The target, a C2 domain-containing protein from a cartilaginous fish: MSAPDHDWFPTHLRVTVIRARGLRPKGKNGLNKCYTVIQLGEEKFVTSVKEGTLNPEWKEQCSLQLPLVLDSSDKWVLHLVVKQSNAVTPDKFLGHVFSLCFLFDRWYSLISKPNKAVKNRGQLQLTFQFLRDNMTASSYELSKFCERGKVHHLAF

The starting binder, a nanobody: QVQLVESGGGLVQAGGSLRLSCAASGSNFYELEIGWYRQAPGKQRELVAAIFLFDDIDYADSVKGRFTISRDNAKNTVYLQMNSLKPGDTAVYYCNLVVLRGGRQYNYWGQGTQVTVSS

Predicted starting complex, target first:
């Protein structure tokens, strides 16, 4: 079932992973080889690896397809995981953050895996932009999308 | 509604093996992590093994090399293969599922299955 065409609706979410700061050391010599994995539903993006730092700067962006069909599924959770790349041992978890509503351009605190002790894992700086083909969503459209929940506002 | 059904516990001699199973039911959630915890009498519940997103697996140091966690997505079942069991592995083993639903995190626990390792 498709939404009516009388209102402007975004089709994609552009996520920019700007940088992280204050990451816990998991690499050699107390410095990391950091990358970020971004997932929204079945859409996935992985940044480049930034070496020799606890404060990586990526300035990398991706466009993730937004769900257009209303159902009760939470498959549209935006989830970002920061990891340490290792050559010999498995890659290490550094922290994660998730949310789709109230997406503000800001620093987000990275949190631990479920059932783990709360730790200071640093922060991840993100920006967000809603897209529809050749057009950028206005601030009005972004407020509407988040205020009413993406599912209800995407399907009249 | 999420439900977890555990099986596979029992009594086994030291050096033996057991395979625990946990069947998860329910829909319309984003699975964040699934795994196994254990609690021995008088001790705190502790992680045994868990599968986090993107096949990121954690094991407790005390079980590394002896236990293997795996998942059968078709059956929505997580397994814990326990080899080279020691008396110190005696505990109630709990299946744990952590999900996101409606923007909130929910933590589900099974009723537990007893594992007893005799010398």
């Amino acid at each position: 079932m498709s939404a009516p065409d009388h209102d402007w609706f975004p089709t994609h979410l552009r996520v920019t992973v700007i940088r992280a700061r204050g990451l816990r050391p998991k690499g050699k010599n107390g410095l990391n080889k950091c990358y970020t994995v971004i997932q929204l539903g079945e859409e996935k993006f992985v940044t480049s690896v930034k070496e020799g730092t606890l404060n990586p700067e990526w300035k990398e962006q991706c466009s993730l397809q937004l769900p257009l069909v209303l159902d009760s599924s939470d498959k549209w959770v935006l989830h970002l995981v920061v990891k340490q790349s290792n050559a010999v041992t498995p890659d290490k978890f550094l922290g994660h953050v998730f949310s789709l509503c109230f997406l503000f351009d800001r620093w987000y605190s990275l949190i631990s895996k479920p059932n783990k002790a709360v730790k200071n894992r640093g922060q991840l700086q993100l920006t967000f932009q809603f897209l529809r083909d050749n057009m950028t969503a206005s601030s009005y459209e972004l407020s509407k999308f988040c205020e009413r929940g993406k599912v209800h506002h995407l399907a009249f | 509604q999420v439900q977890l059904v555990e099986s596979g516990g029992g009594l086994v001699q030291a050096g033996g093996s057991l395979r625990l199973s946990c069947a998860a039911s329910g829909s319309n959630f984003y699975e964040l992590e699934i795994g196994w915890y254990r609690q021995a009498p008088g001790k705190q519940r502790e992680l045994v093994a868990a599968i986090f997103l993107f096949d990121d697996i954690d094991y407790a140091d005390s079980v590394k090399g002896r236990f293997t966690i795996s998942r059968d997505n078709a059956k929505n079942t997580v397994y814990l293969q326990m080899n080279s069991l020691k008396p110190g592995d005696t505990a109630v083993y709990y299946c744990n599922l952590v999900v996101l639903r409606g923007g909130r995190q929910y933590n589900y626990w099974g009723q537990g299955t007893q594992v007893t390792v005799s010398s």

The site combines a strand surface, including target V37, H79, V81, F93, H96 and F98, with loops around target D74 and K113 to K116. The binder's CDR2 lies across the strands, while CDR1 and CDR3 reach both strands and loops. Numbering is sequential along each chain, with no antibody scheme. All structures and binding effects here are computed estimates that only experiments could confirm. Each design mutates the incumbent, the best binder so far, and is compared with it.

Problem: F52T in CDR2: keep or toss, on predicted binding?

Solution: Toss; predicted binding worsens. The phenylalanine rests against target V81, F93, H96, K113 and P114, whereas threonine holds no lasting contact. A small polar side chain probably cannot cover this broad, largely nonpolar patch.

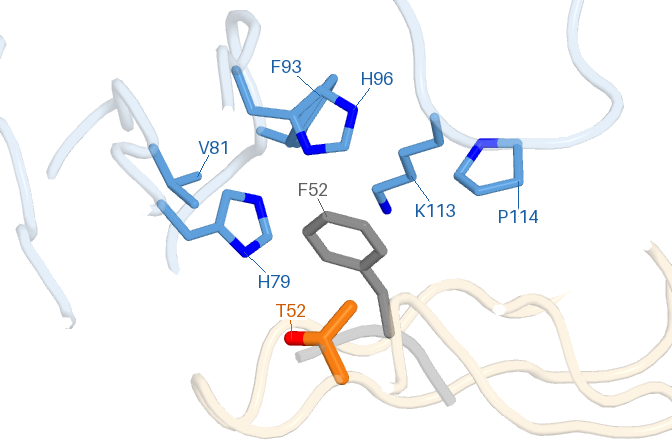
F52T near target V81, F93, H96 and P114, with the old side chain gray, the new one orange and target residues blue. Only one of the repeated predictions is pictured each time, with dashes for its possible hydrogen bonds; the discussion ignores those that don't recur across predictions.

Problem: Is predicted binding preserved with F54R in CDR2 plus V98G and N107T in CDR3?

Solution: No, it is reduced. Arginine gives up the contacts of F54 with target V37, Q39, K44 and V81, and glycine only grazes target P114, which valine covered. T107 trades a hydrogen bond to target N115 for packing against P114 and N115. Lost nonpolar contact is a plausible cause, but no single mutation can be blamed.

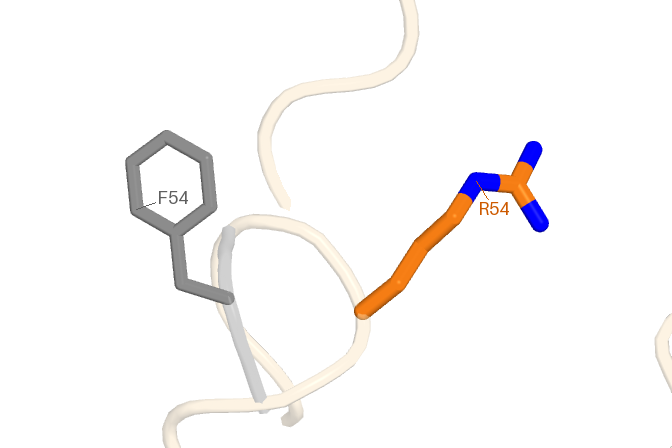
F54R, with the old binder laid onto the new pose and no target residue near enough to draw.

Problem: Describe the change in predicted affinity resulting from Q105E in CDR3.

Solution: Predicted affinity rises, and this design becomes the incumbent. Both side chains merely brush target F98 and P114, and binder D56 loses its salt bridge to target K83. The added negative charge might suit a lysine-rich site, but the contacts do not explain the gain.

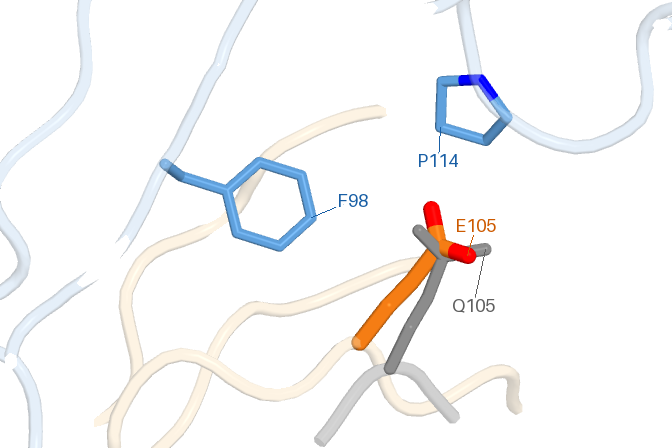
Q105E beside target F98 and P114.

Problem: With Y30R and L32V in CDR1 and L53Y in CDR2, is the design predicted to bind more strongly?

Solution: No, it is predicted to be far weaker, and it cannot be reliably placed on the target. In the incumbent, Y30 lies against target V77 and H79 and hydrogen-bonds to H79, L32 meets target H96 and P114, and L53 skims H79. Losing the tyrosine ring may matter, though the mutations cannot be separated.

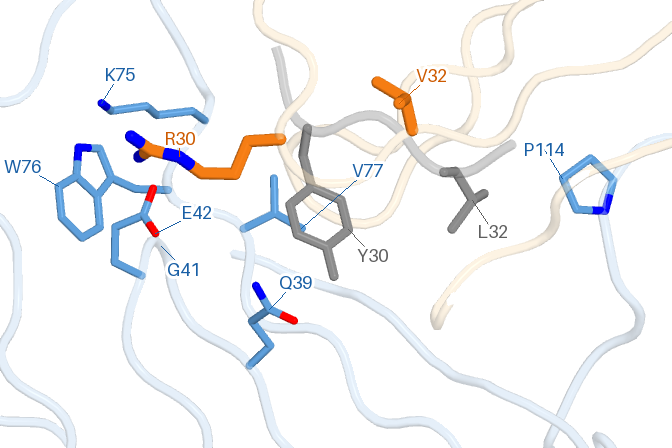
Y30R and L32V, laid onto the incumbent's pose, near target K75, V77 and P114.

Problem: How does a design with Y30G, F52L and D56T stack up against the incumbent on predicted binding?

Solution: Far behind it, with no trustworthy placement. These mutations remove the CDR1 ring at target V77 and H79, the CDR2 ring at target F93 and H96, and a CDR2 salt bridge to target K113. That is presumably too much to lose at once.

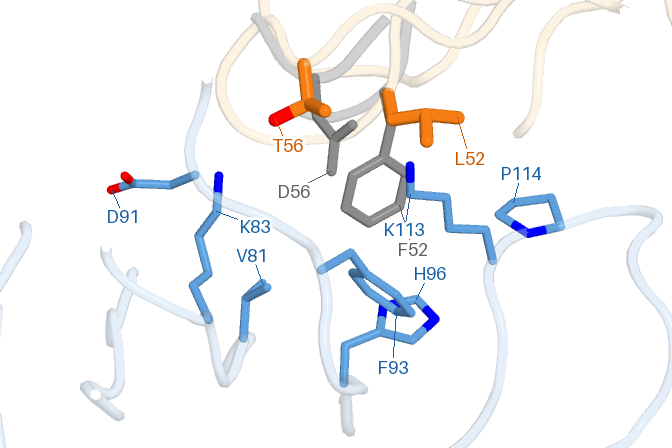
F52L and D56T, laid onto the incumbent's pose, near target F93, H96 and K113.

Problem: Explain whether F29Y in CDR1 with R101I in CDR3 gains or loses predicted affinity.

Solution: Neither; predicted affinity is about the same, and the incumbent stays. Either ring at position 29 only grazes the loop at target K75. Isoleucine still touches target D74 but cannot form arginine's salt bridge, which suggests that this charge pair is dispensable.

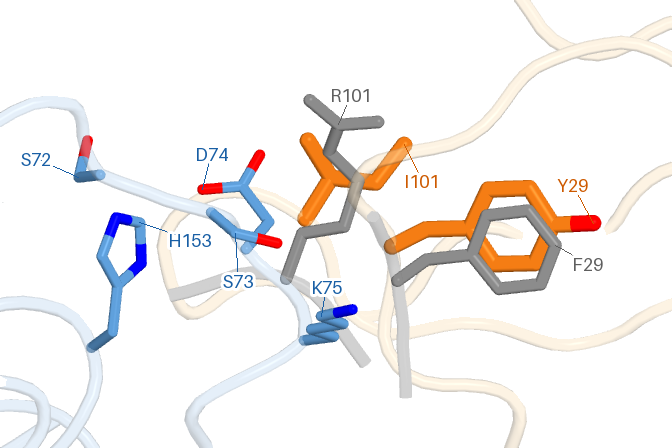
R101I and F29Y beside target S73, D74 and K75.

Problem: D58Y in CDR2, with R101K and G103F in CDR3: keep or toss?

Solution: Toss; predicted binding worsens sharply, and the binder's position becomes uncertain. Tyrosine cannot replace the salt bridges from D58 to target K113 and K116. Lysine retains the charge that faced target D74, while phenylalanine adds bulk where glycine skimmed target F98 and S99. The lost acid and the added bulk are both suspects.

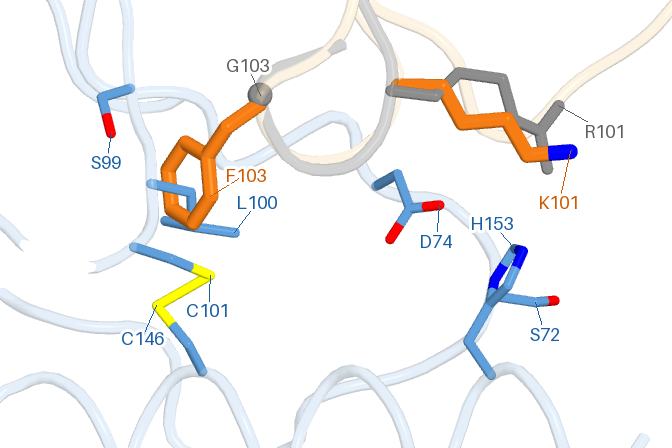
G103F and R101K, laid onto the incumbent's pose, near target D74 and S99.

Problem: Does predicted binding survive F29I, D58S and R101P, one in each CDR?

Solution: No, it is greatly reduced, and no dependable complex emerges. F29 had little contact, but serine removes the charge facing target K113 and K116, and proline may distort CDR3 beside target D74. Both designs lacking D58 fare badly, which points to that acid without isolating it.

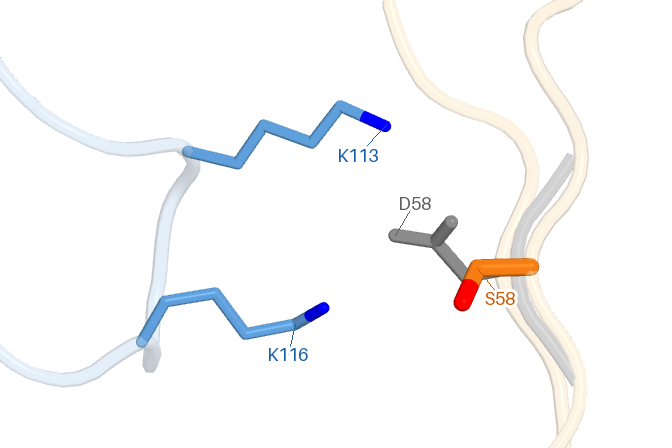
D58S, laid onto the incumbent's pose, near target K113 and K116.

Problem: What happens to predicted affinity with F29K in CDR1 and L100I in CDR3?

Solution: It rises, and both mutations join the incumbent. K29 settles against target D74, though without a salt bridge, and neighbouring Y30 gains a backbone-to-backbone hydrogen bond with D74. I100 keeps leucine's hydrophobic contacts with target V77 and F98. Binder E105 now rests on F98, and D56 regains target K83. The loops may be better seated, but the credit is shared.

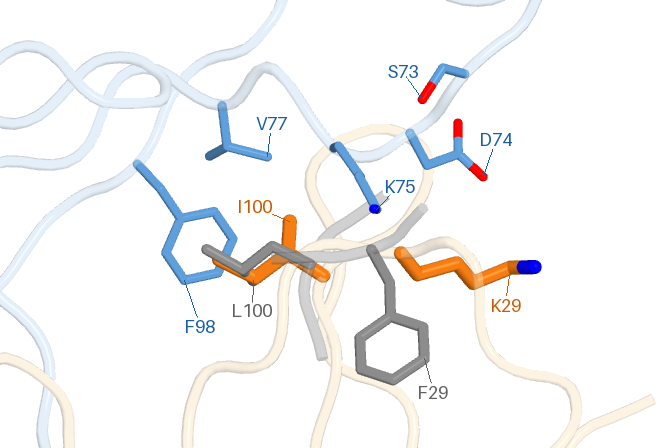
L100I and F29K beside target D74, V77 and F98.

Problem: Do N28L in CDR1 and N96K in CDR3 make a stronger predicted binder?

Solution: No, a much weaker one. N28 brushed target S73 and K75, and N96 hydrogen-bonded to target N115; neither replacement keeps a stable contact. The binder shifts, and Y30 loses its hold on target D74, V77 and H79. A long, positive side chain may fit poorly by this lysine-rich loop, although N28L could also contribute.

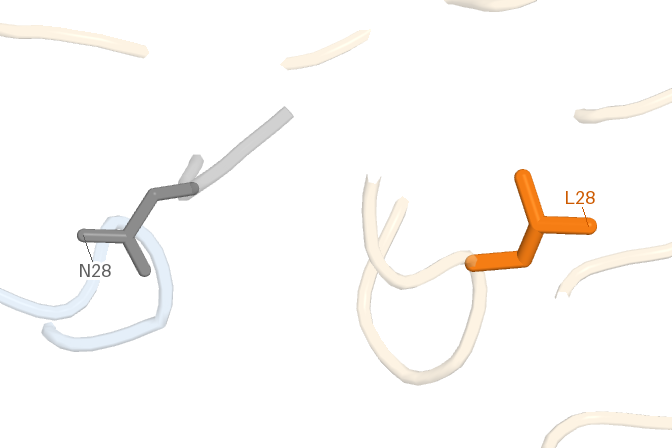
N28L, with the old binder laid onto the new pose and no target residue near enough to draw.

Problem: Where do L32I and E33Q in CDR1, with L53T in CDR2, leave predicted binding relative to the incumbent?

Solution: Ahead of it, so all three carry forward. I32 keeps target P114 but releases H96, Q33 reaches target N115 as well as P114, and T53 touches target H79 as leucine did. Binder Y37 and R101 lose some packing. A neutral amide may suit N115, but these modest changes do not clearly account for the gain.

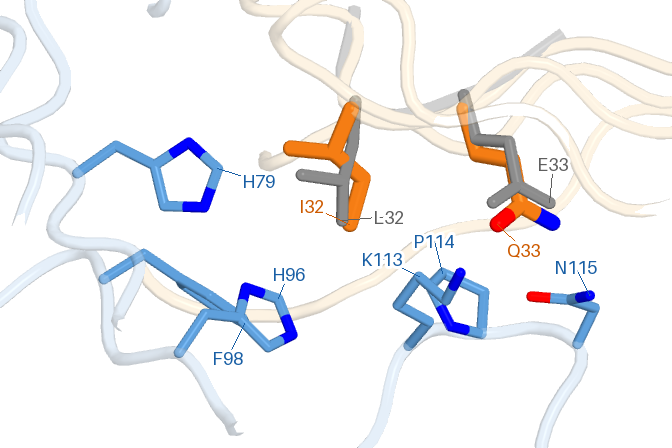
L32I and E33Q near target H96, P114 and N115.

Problem: Does the CDR1 reversion K29F gain or lose predicted affinity?

Solution: Neither; it is roughly conserved, and K29 stays. Phenylalanine only skims target D74 and K75. Y30 loses its backbone bond to D74 but gains a hydrogen bond to target Q39, and binder Y37 and R101 recover their packing. Position 29 appears tolerant, so the earlier gain may owe more to L100I.

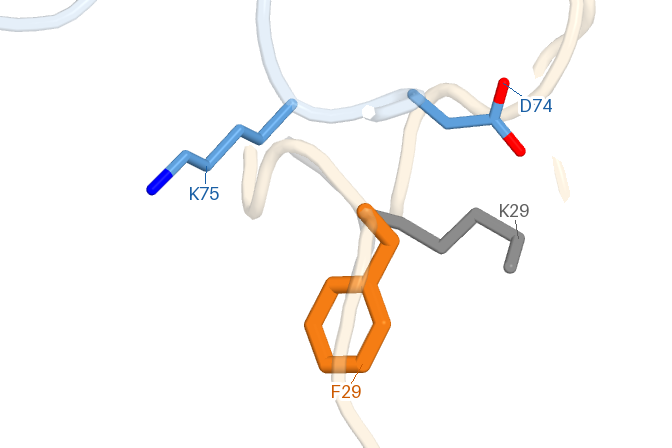
K29F beside target D74 and K75.

Problem: I32L in CDR1, with I100L and E105L in CDR3: keep or toss?

Solution: Toss; predicted binding worsens. L32 adds target H79 and H96 to its P114 contact, L100 still meets target V77 and F98, and L105 still meets F98. Y30 loses its backbone bond to target D74, but that also happens with K29F at no clear cost. The contacts explain little here; the β-branched shapes or the negative charge may matter.

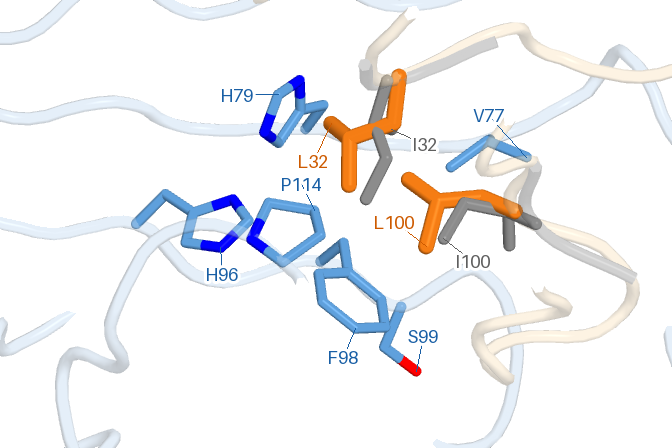
I32L and I100L near target V77, H79, F98 and P114.

Problem: Is predicted binding preserved with F52I in CDR2?

Solution: No, it is greatly reduced. Isoleucine keeps target K113 but loses V81, F93, H96 and P114, and nearby binder F54 changes its contacts. Taken with F52T, this suggests that the patch needs a broad, flat ring and that hydrophobicity alone is insufficient.

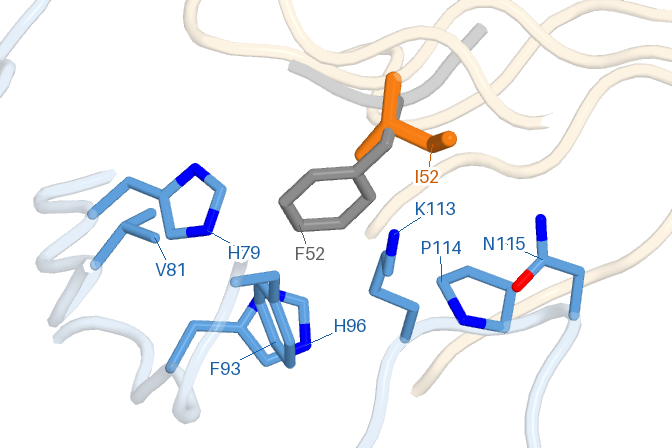
F52I near target V81, F93, H96, K113 and P114.

Problem: Describe the effect of Y30G in CDR1 and G103L in CDR3 on predicted affinity.

Solution: Predicted affinity falls, and the incumbent stands. G30 loses the packing against target V77 and H79 and the hydrogen bonds to H79 and D74. L103 finds target S99, A155 and F156 where glycine only brushed F98, but this apparently does not compensate.

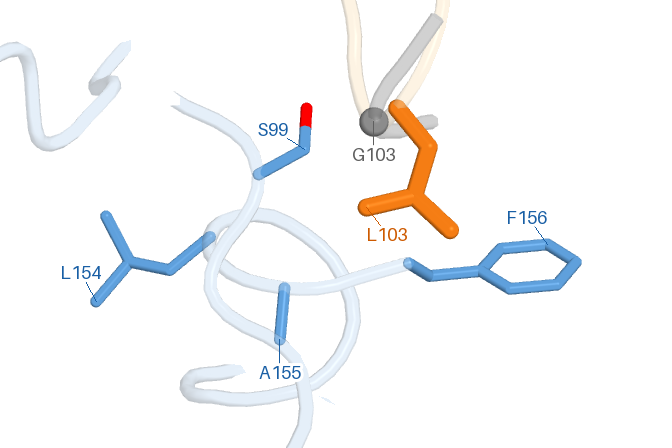
G103L beside target S99, A155 and F156.

The best design overall carries F29K, L32I, E33Q, L53T, L100I and Q105E. It is predicted to bind far better than the start, with a confidently modelled interface.

Its sequence: QVQLVESGGGLVQAGGSLRLSCAASGSNKYEIQIGWYRQAPGKQRELVAAIFTFDDIDYADSVKGRFTISRDNAKNTVYLQMNSLKPGDTAVYYCNLVVIRGGREYNYWGQGTQVTVSS

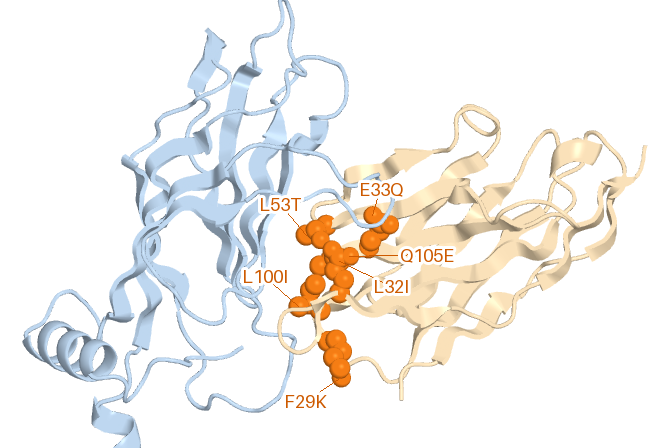
The final complex, with the target pale blue, the binder pale orange and the mutated side chains as orange spheres.

For this target, the predictions most clearly favor an aromatic ring at binder position 52, covering target V81, F93, H96 and P114. With less certainty, since these were only changed alongside other mutations, they favor Y30 against target V77 and H79, F54 against target V37 and V81, and the acids D56 and D58 facing target K113. Branched hydrophobic residues suit the remaining nonpolar spots, with I32 and V98 at target P114 and I100 at target V77 and F98. Glutamate is preferred to glutamine at binder position 105, while position 29 is forgiving. The predictions argue against shrinking the aromatic side chains or removing the acids, and, more tentatively, against lysine at binder position 96 beside target N115.